# Mutating a minibinder against an SMI1/KNR4 family protein

The target was an SMI1/KNR4 family protein from Pseudonocardiaceae.

Target sequence: MQGCCGPLRHPVPHVRSEESVKEWPTGLQDELLRVGWSPERRVDTSEWRSIFEPHGLEMFPAAEDFLSRFGGLSFEKRPNGVDSYCFQFELDPRLCAGEEDLFLDWGKTMGKAWFPLGEYDNSRFFLAIDEDAVIYTAVNWIARFGRGVEGLAAIVFGVLPEPLEIDAVED

Starting binder: RRRREWLDERAESALADYRELAREQGPDSEPVRKLYQQLQFFYTRADPRFDEKLRDLRRELLRE

In silico complex, binder last:
Amino acid sequence: MQGCCGPLRHPVPHVRSEESVKEWPTGLQDELLRVGWSPERRVDTSEWRSIFEPHGLEMFPAAEDFLSRFGGLSFEKRPNGVDSYCFQFELDPRLCAGEEDLFLDWGKTMGKAWFPLGEYDNSRFFLAIDEDAVIYTAVNWIARFGRGVEGLAAIVFGVLPEPLEIDAVED
Amino acid sequence: RRRREWLDERAESALADYRELAREQGPDSEPVRKLYQQLQFFYTRADPRFDEKLRDLRRELLRE
């Protein structure tokens, strides 16, 4: 049965009056819902701002927008990702407190301000967002997951990030 | 970046996770293959010596 007879093709009575998560990567909303997210979710980011801005890490609009929607969420490991096993991660900037110099150095290296998002794979790697909403993981090397919800989906579904050709910082 | 010693401790923990999953699901199972790929990708980039440890562990588990 083709969609030519579907009632949804005729004037849909529902106006698309609000942002639809249907434009998000397939399945991301379901995974977010499983960890307590909702489309209306907004969290106060002022504590994270107060922790990091005195150390020179400004919570720019992209970081504020992302963290107000997704900050505080945690994801358990899951065995069947797209490219790889889905590592555990936490979107909690507080986990990065005390490491501000690393995020400042990474931002200088990348030529864009960075802000901490949390930790990846049982606190073994850092997560960060830049002023263009691009999400990264970093330690002594850097990789790019993608912009906004596309980057989040890559992490959630175990899509390997794109490594960046940047010299590793050595002790 | 954390010092190599910090990452080394995390790397040993990651190898333990790999062994546990391989024991639970079989070293050739799809979840274990995906975990191997991810560990190889992330940890070998942090320290190239990790790759040999991961390969040796996989060989060991395949012989069991």

All structures and outcomes here came from computational predictions, and no affinity was measured.

## Trial 1: L21Y

Summary for L21Y: a neutral change in the prediction. In the binder's first helix, leucine and tyrosine both rested against target Y85. The ring and hydroxyl found no new partner, so the starting binder remained the working design.

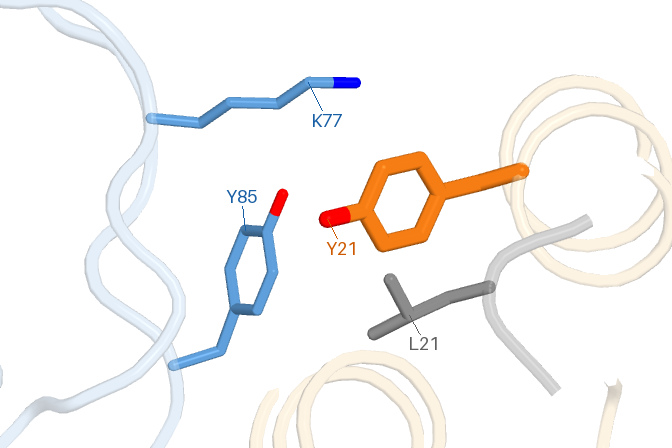
L21Y near target K77 and Y85, with the old side chain gray, the new one orange and target residues blue. In every panel, a dashed line is a polar contact in that particular model; the discussion ignores those that don't recur across predictions.

## Trial 2: Q38L

Bottom line on Q38L: much poorer predicted binding. From the second helix, Q38 had hydrogen-bonded to target S84, Y120 and the Y85 backbone. Leucine kept the contact with target F87 and reached L160, but could not make those bonds. Binder K34 and L39 also lost contacts, suggesting that the branched side chain fitted badly.

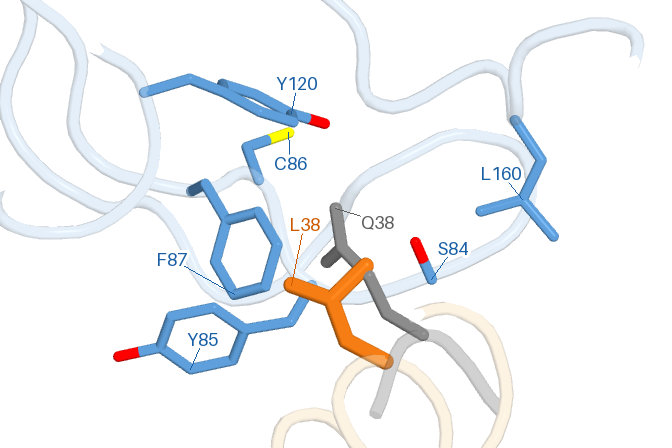
Q38L with target S84, Y85, F87, Y120 and L160.

## Trial 3: F41S

Against the target, the F41S variant was predicted to perform worse than the working design. F41, in the second helix, had covered target W141, L160, P161 and P163, whereas serine reached only L160. Binder F42 picked up L160 too, but that apparently could not replace a broad ring on this nonpolar patch.

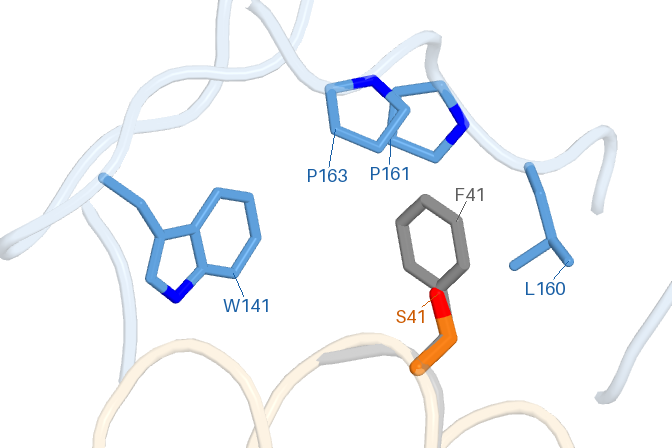
F41S with target W141, L160, P161 and P163.

## Trial 4: Y43F

Summary for Y43F: a large predicted setback. In the second helix, Y43 had lain against target R124 and F125 while hydrogen-bonding to D121. With only its hydroxyl removed, the binder could not be placed reliably. The bond to D121 was probably important, though there were no trustworthy new contacts to compare.

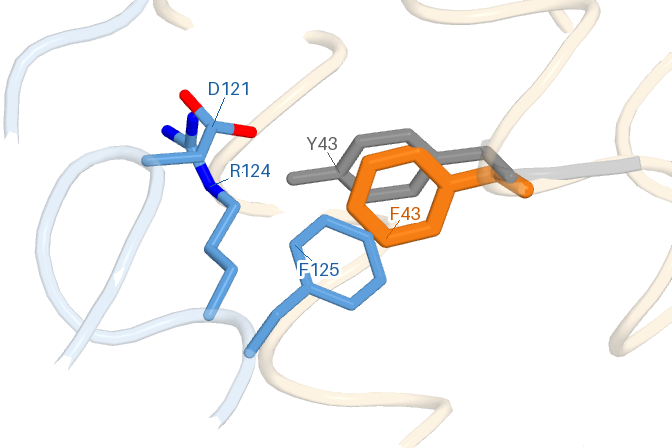
Y43F with target D121, R124 and F125.

## Trial 5: L39F

Bottom line on L39F: far weaker binding in the model. L39, in the second helix, had touched target F87, but phenylalanine made no consistent contact. Binder K34 also lost target Y85, and binder A46 lost its backbone hydrogen bond to N140. The rigid ring may have been too bulky for the helix to sit properly.

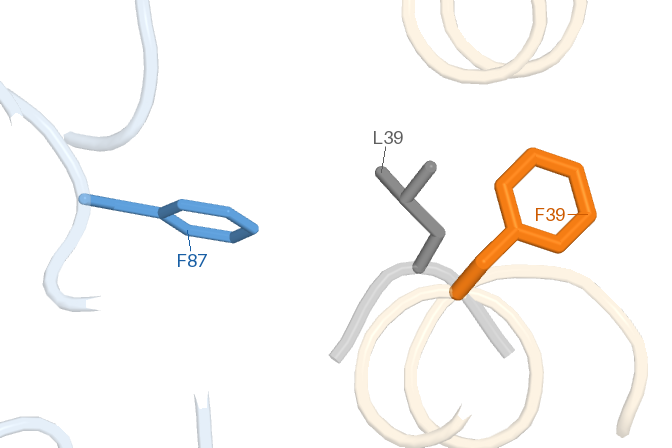
L39F beside target F87.

## Trial 6: R45V

The R45V variant was predicted to do far worse than the working design. Late in the second helix, R45 had spanned target W141 and P163, while valine reached only W141. Binder F41 lost W141, and A46 again lost its bond to target N140. Arginine had no salt bridge here, so its length likely mattered more than its charge.

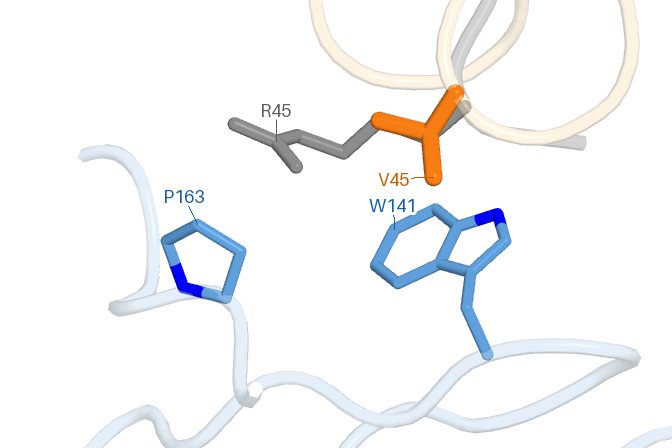
R45V with target W141 and P163.

## Trial 7: R3K

Summary for R3K: no real change predicted. Neither residue, at the beginning of the first helix, made lasting contact with the target, and the swap kept the positive charge. The working design stayed as it was.

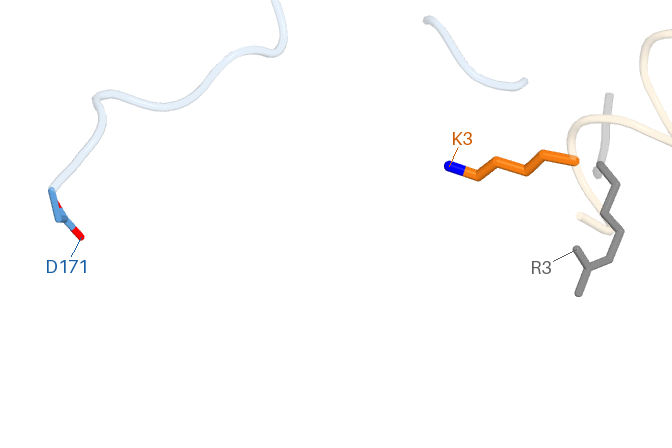
R3K with target D171.

## Trial 8: K34S

Bottom line on K34S: improved predicted binding, and the mutation was carried forward. K34, in the second helix, had hydrogen-bonded to the backbone of target G81. Serine bonded to the Y85 backbone instead, while still touching S84 and Y85.

Binder W6, L21 and P31 gained contacts with target F125, P79 and N80, respectively, although binder Q38 lost its contact with S84 and its bond to Y120. A short polar side chain plausibly let the helix settle closer to this target loop.

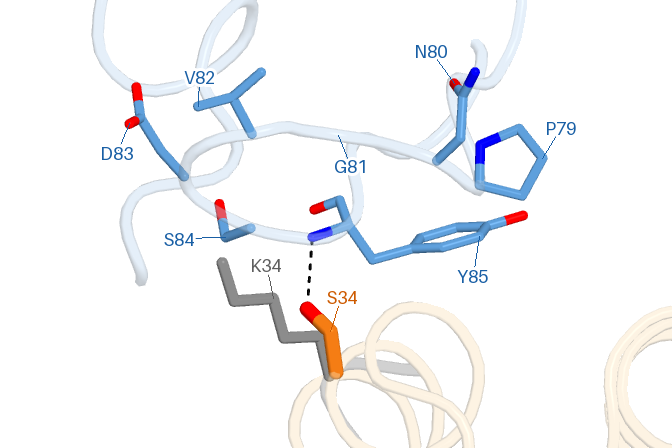
K34S beside the target loop from P79 to Y85.

## Trial 9: L39M

The L39M variant was predicted to perform on par with the working design and was not kept. Methionine only grazed target F87, but binder L35 gained that contact, while W6, P31 and F41 each lost some packing. A flexible side chain was apparently easier to accommodate here than phenylalanine.

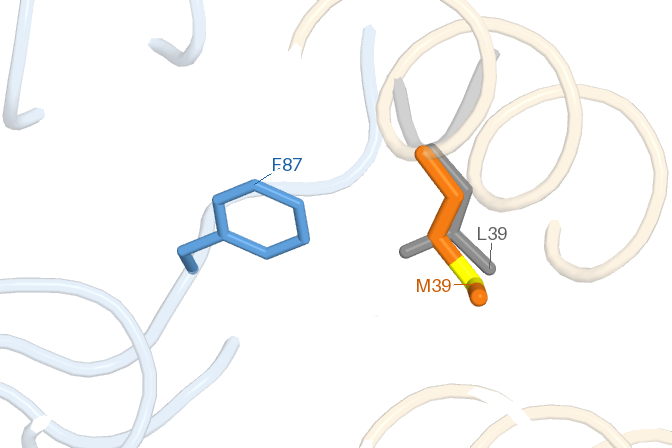
L39M beside target F87.

## Trial 10: R4A

Summary for R4A: computationally neutral, so it was dropped. In the working design's model, R4 of the first helix had touched target W106 and made a backbone-to-backbone hydrogen bond with N140. Alanine held no regular contact, and binder Y43 lost a bond to target R124. The contacts did not explain why these losses came free.

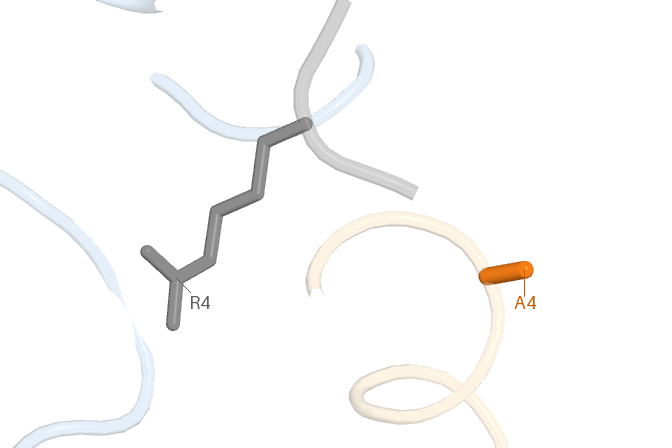
R4A with the old binder laid onto the new pose, and no target residue near enough to draw.

## Trial 11: F41Y

Bottom line on F41Y: poorer modelled binding. Tyrosine kept target L160, P161 and P163 and added a hydrogen bond to the P161 backbone, but gave up W141. Serine had lost W141 too, which suggested that covering the tryptophan was worth more than a new polar bond.

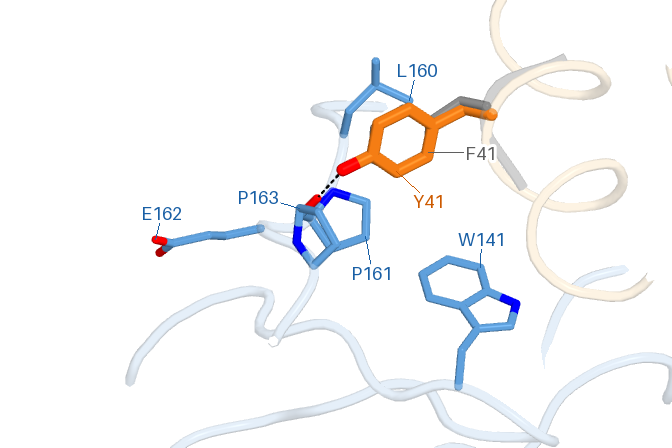
F41Y with target W141 and L160 through P163.

## Trial 12: Q38A

Against the target, the Q38A variant was predicted to perform better than the working design, and the mutation was kept alongside K34S. Glutamine had by now been bonding to the backbones of target Y85 and G158, and alanine retained only its packing against F87. However, binder S34 gained a backbone-to-backbone bond with Y85, and binder R3 reached target N140, while L21 lost P79.

Leucine and alanine both lack glutamine's polar group, so size probably separated them, with a methyl allowing a closer approach. Leucine was tested before K34S, though, so the comparison was imperfect.

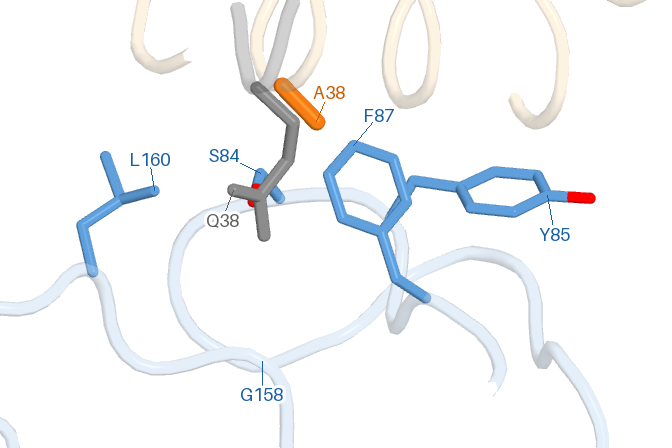
Q38A with target S84, Y85, F87, G158 and L160.

## Trial 13: A38E

Summary for A38E: a major setback in the prediction. Alanine had sat against target F87, while glutamate left the binder without a dependable pose. Forcing a larger, charged group into a tight, partly nonpolar site was a likely cause, though contacts could not confirm it.

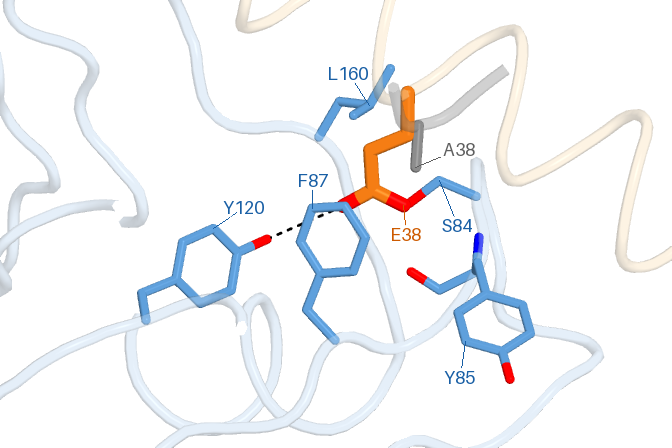
A38E with target S84, Y85, F87, Y120 and L160.

## Trial 14: Y43R

Bottom line on Y43R: sharply poorer predicted binding. Arginine kept target F125, lost R124 and formed no salt bridge to replace the hydrogen bond with D121. Binder A14 and L35 gained contacts, but the recently acquired R3 contact and S34 backbone bond disappeared. As with phenylalanine, losing D121 probably hurt, and repulsion from target R124 may have added to it.

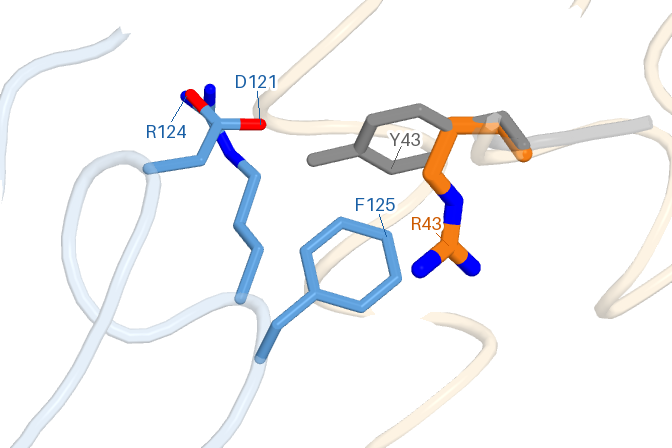
Y43R with target D121, R124 and F125.

## Trial 15: R2A

The R2A variant came out level with the working design in the prediction and was not adopted. At the binder's N-terminal end, arginine had no stable partner, and alanine only brushed target W106. Binder D17 gained a hydrogen bond to target N122, with no apparent benefit.

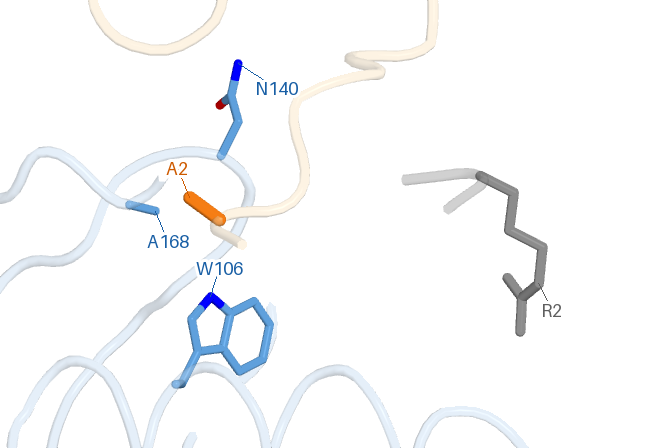
R2A near target W106, N140 and A168, with the old binder laid onto the new pose.

## Trial 16: P31E

Summary for P31E: predicted to be neutral, and not kept. Early in the second helix, glutamate preserved proline's contact with target P79 and added Y85. Binder R3 lost target N140, and S34 lost its backbone-to-backbone bond with Y85, so gains and losses may have cancelled.

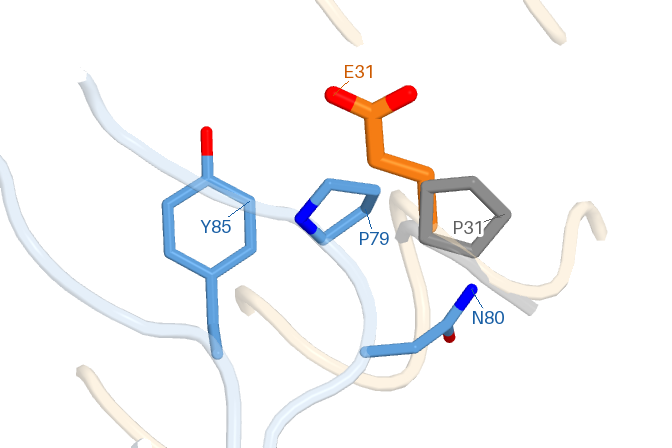
P31E with target P79, N80 and Y85.

## The final design: K34S/Q38A

The best design was K34S/Q38A, which was predicted to be far better than the start and had a confidently modelled interface.

Final binder: RRRREWLDERAESALADYRELAREQGPDSEPVRSLYQALQFFYTRADPRFDEKLRDLRRELLRE

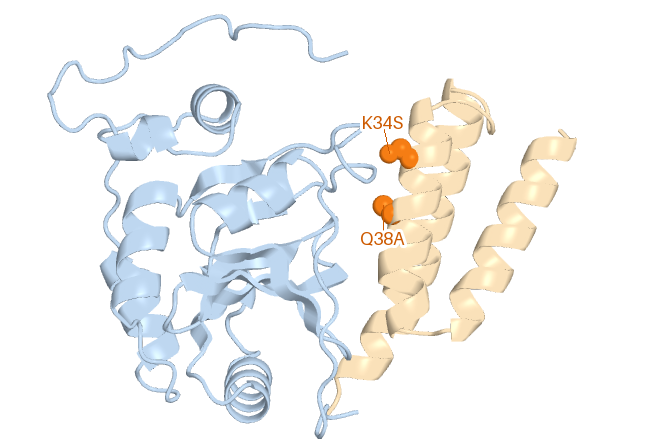
The final complex, with the target pale blue, the binder pale orange and the K34S/Q38A side chains as orange spheres.

## What this target wants from a binder

The predictions favored a second helix with small residues facing target Y85 and F87: serine at binder position 34 to bond with the target backbone, and alanine at 38. Position 39 accepted leucine or methionine. Further along, they favored phenylalanine at 41 and a long side chain such as arginine at 45 over target W141 and P163, plus tyrosine at 43 to bond with target D121.

Binder F42 lay among the target's aromatic residues, S13 and D17 bonded to target R124, and the A46 backbone bonded to target N140. These contacts appeared in both the starting and final models, but the positions were never mutated. The swaps tried at binder positions 2, 3, 4, 21 and 31 made little difference.

The predictions argued against leucine or glutamate at 38, phenylalanine at 39, serine or tyrosine at 41, phenylalanine or arginine at 43, and valine at 45. Overall, they favored a close fit along the target's Y85 backbone, with W141 kept covered and the bond to D121 intact.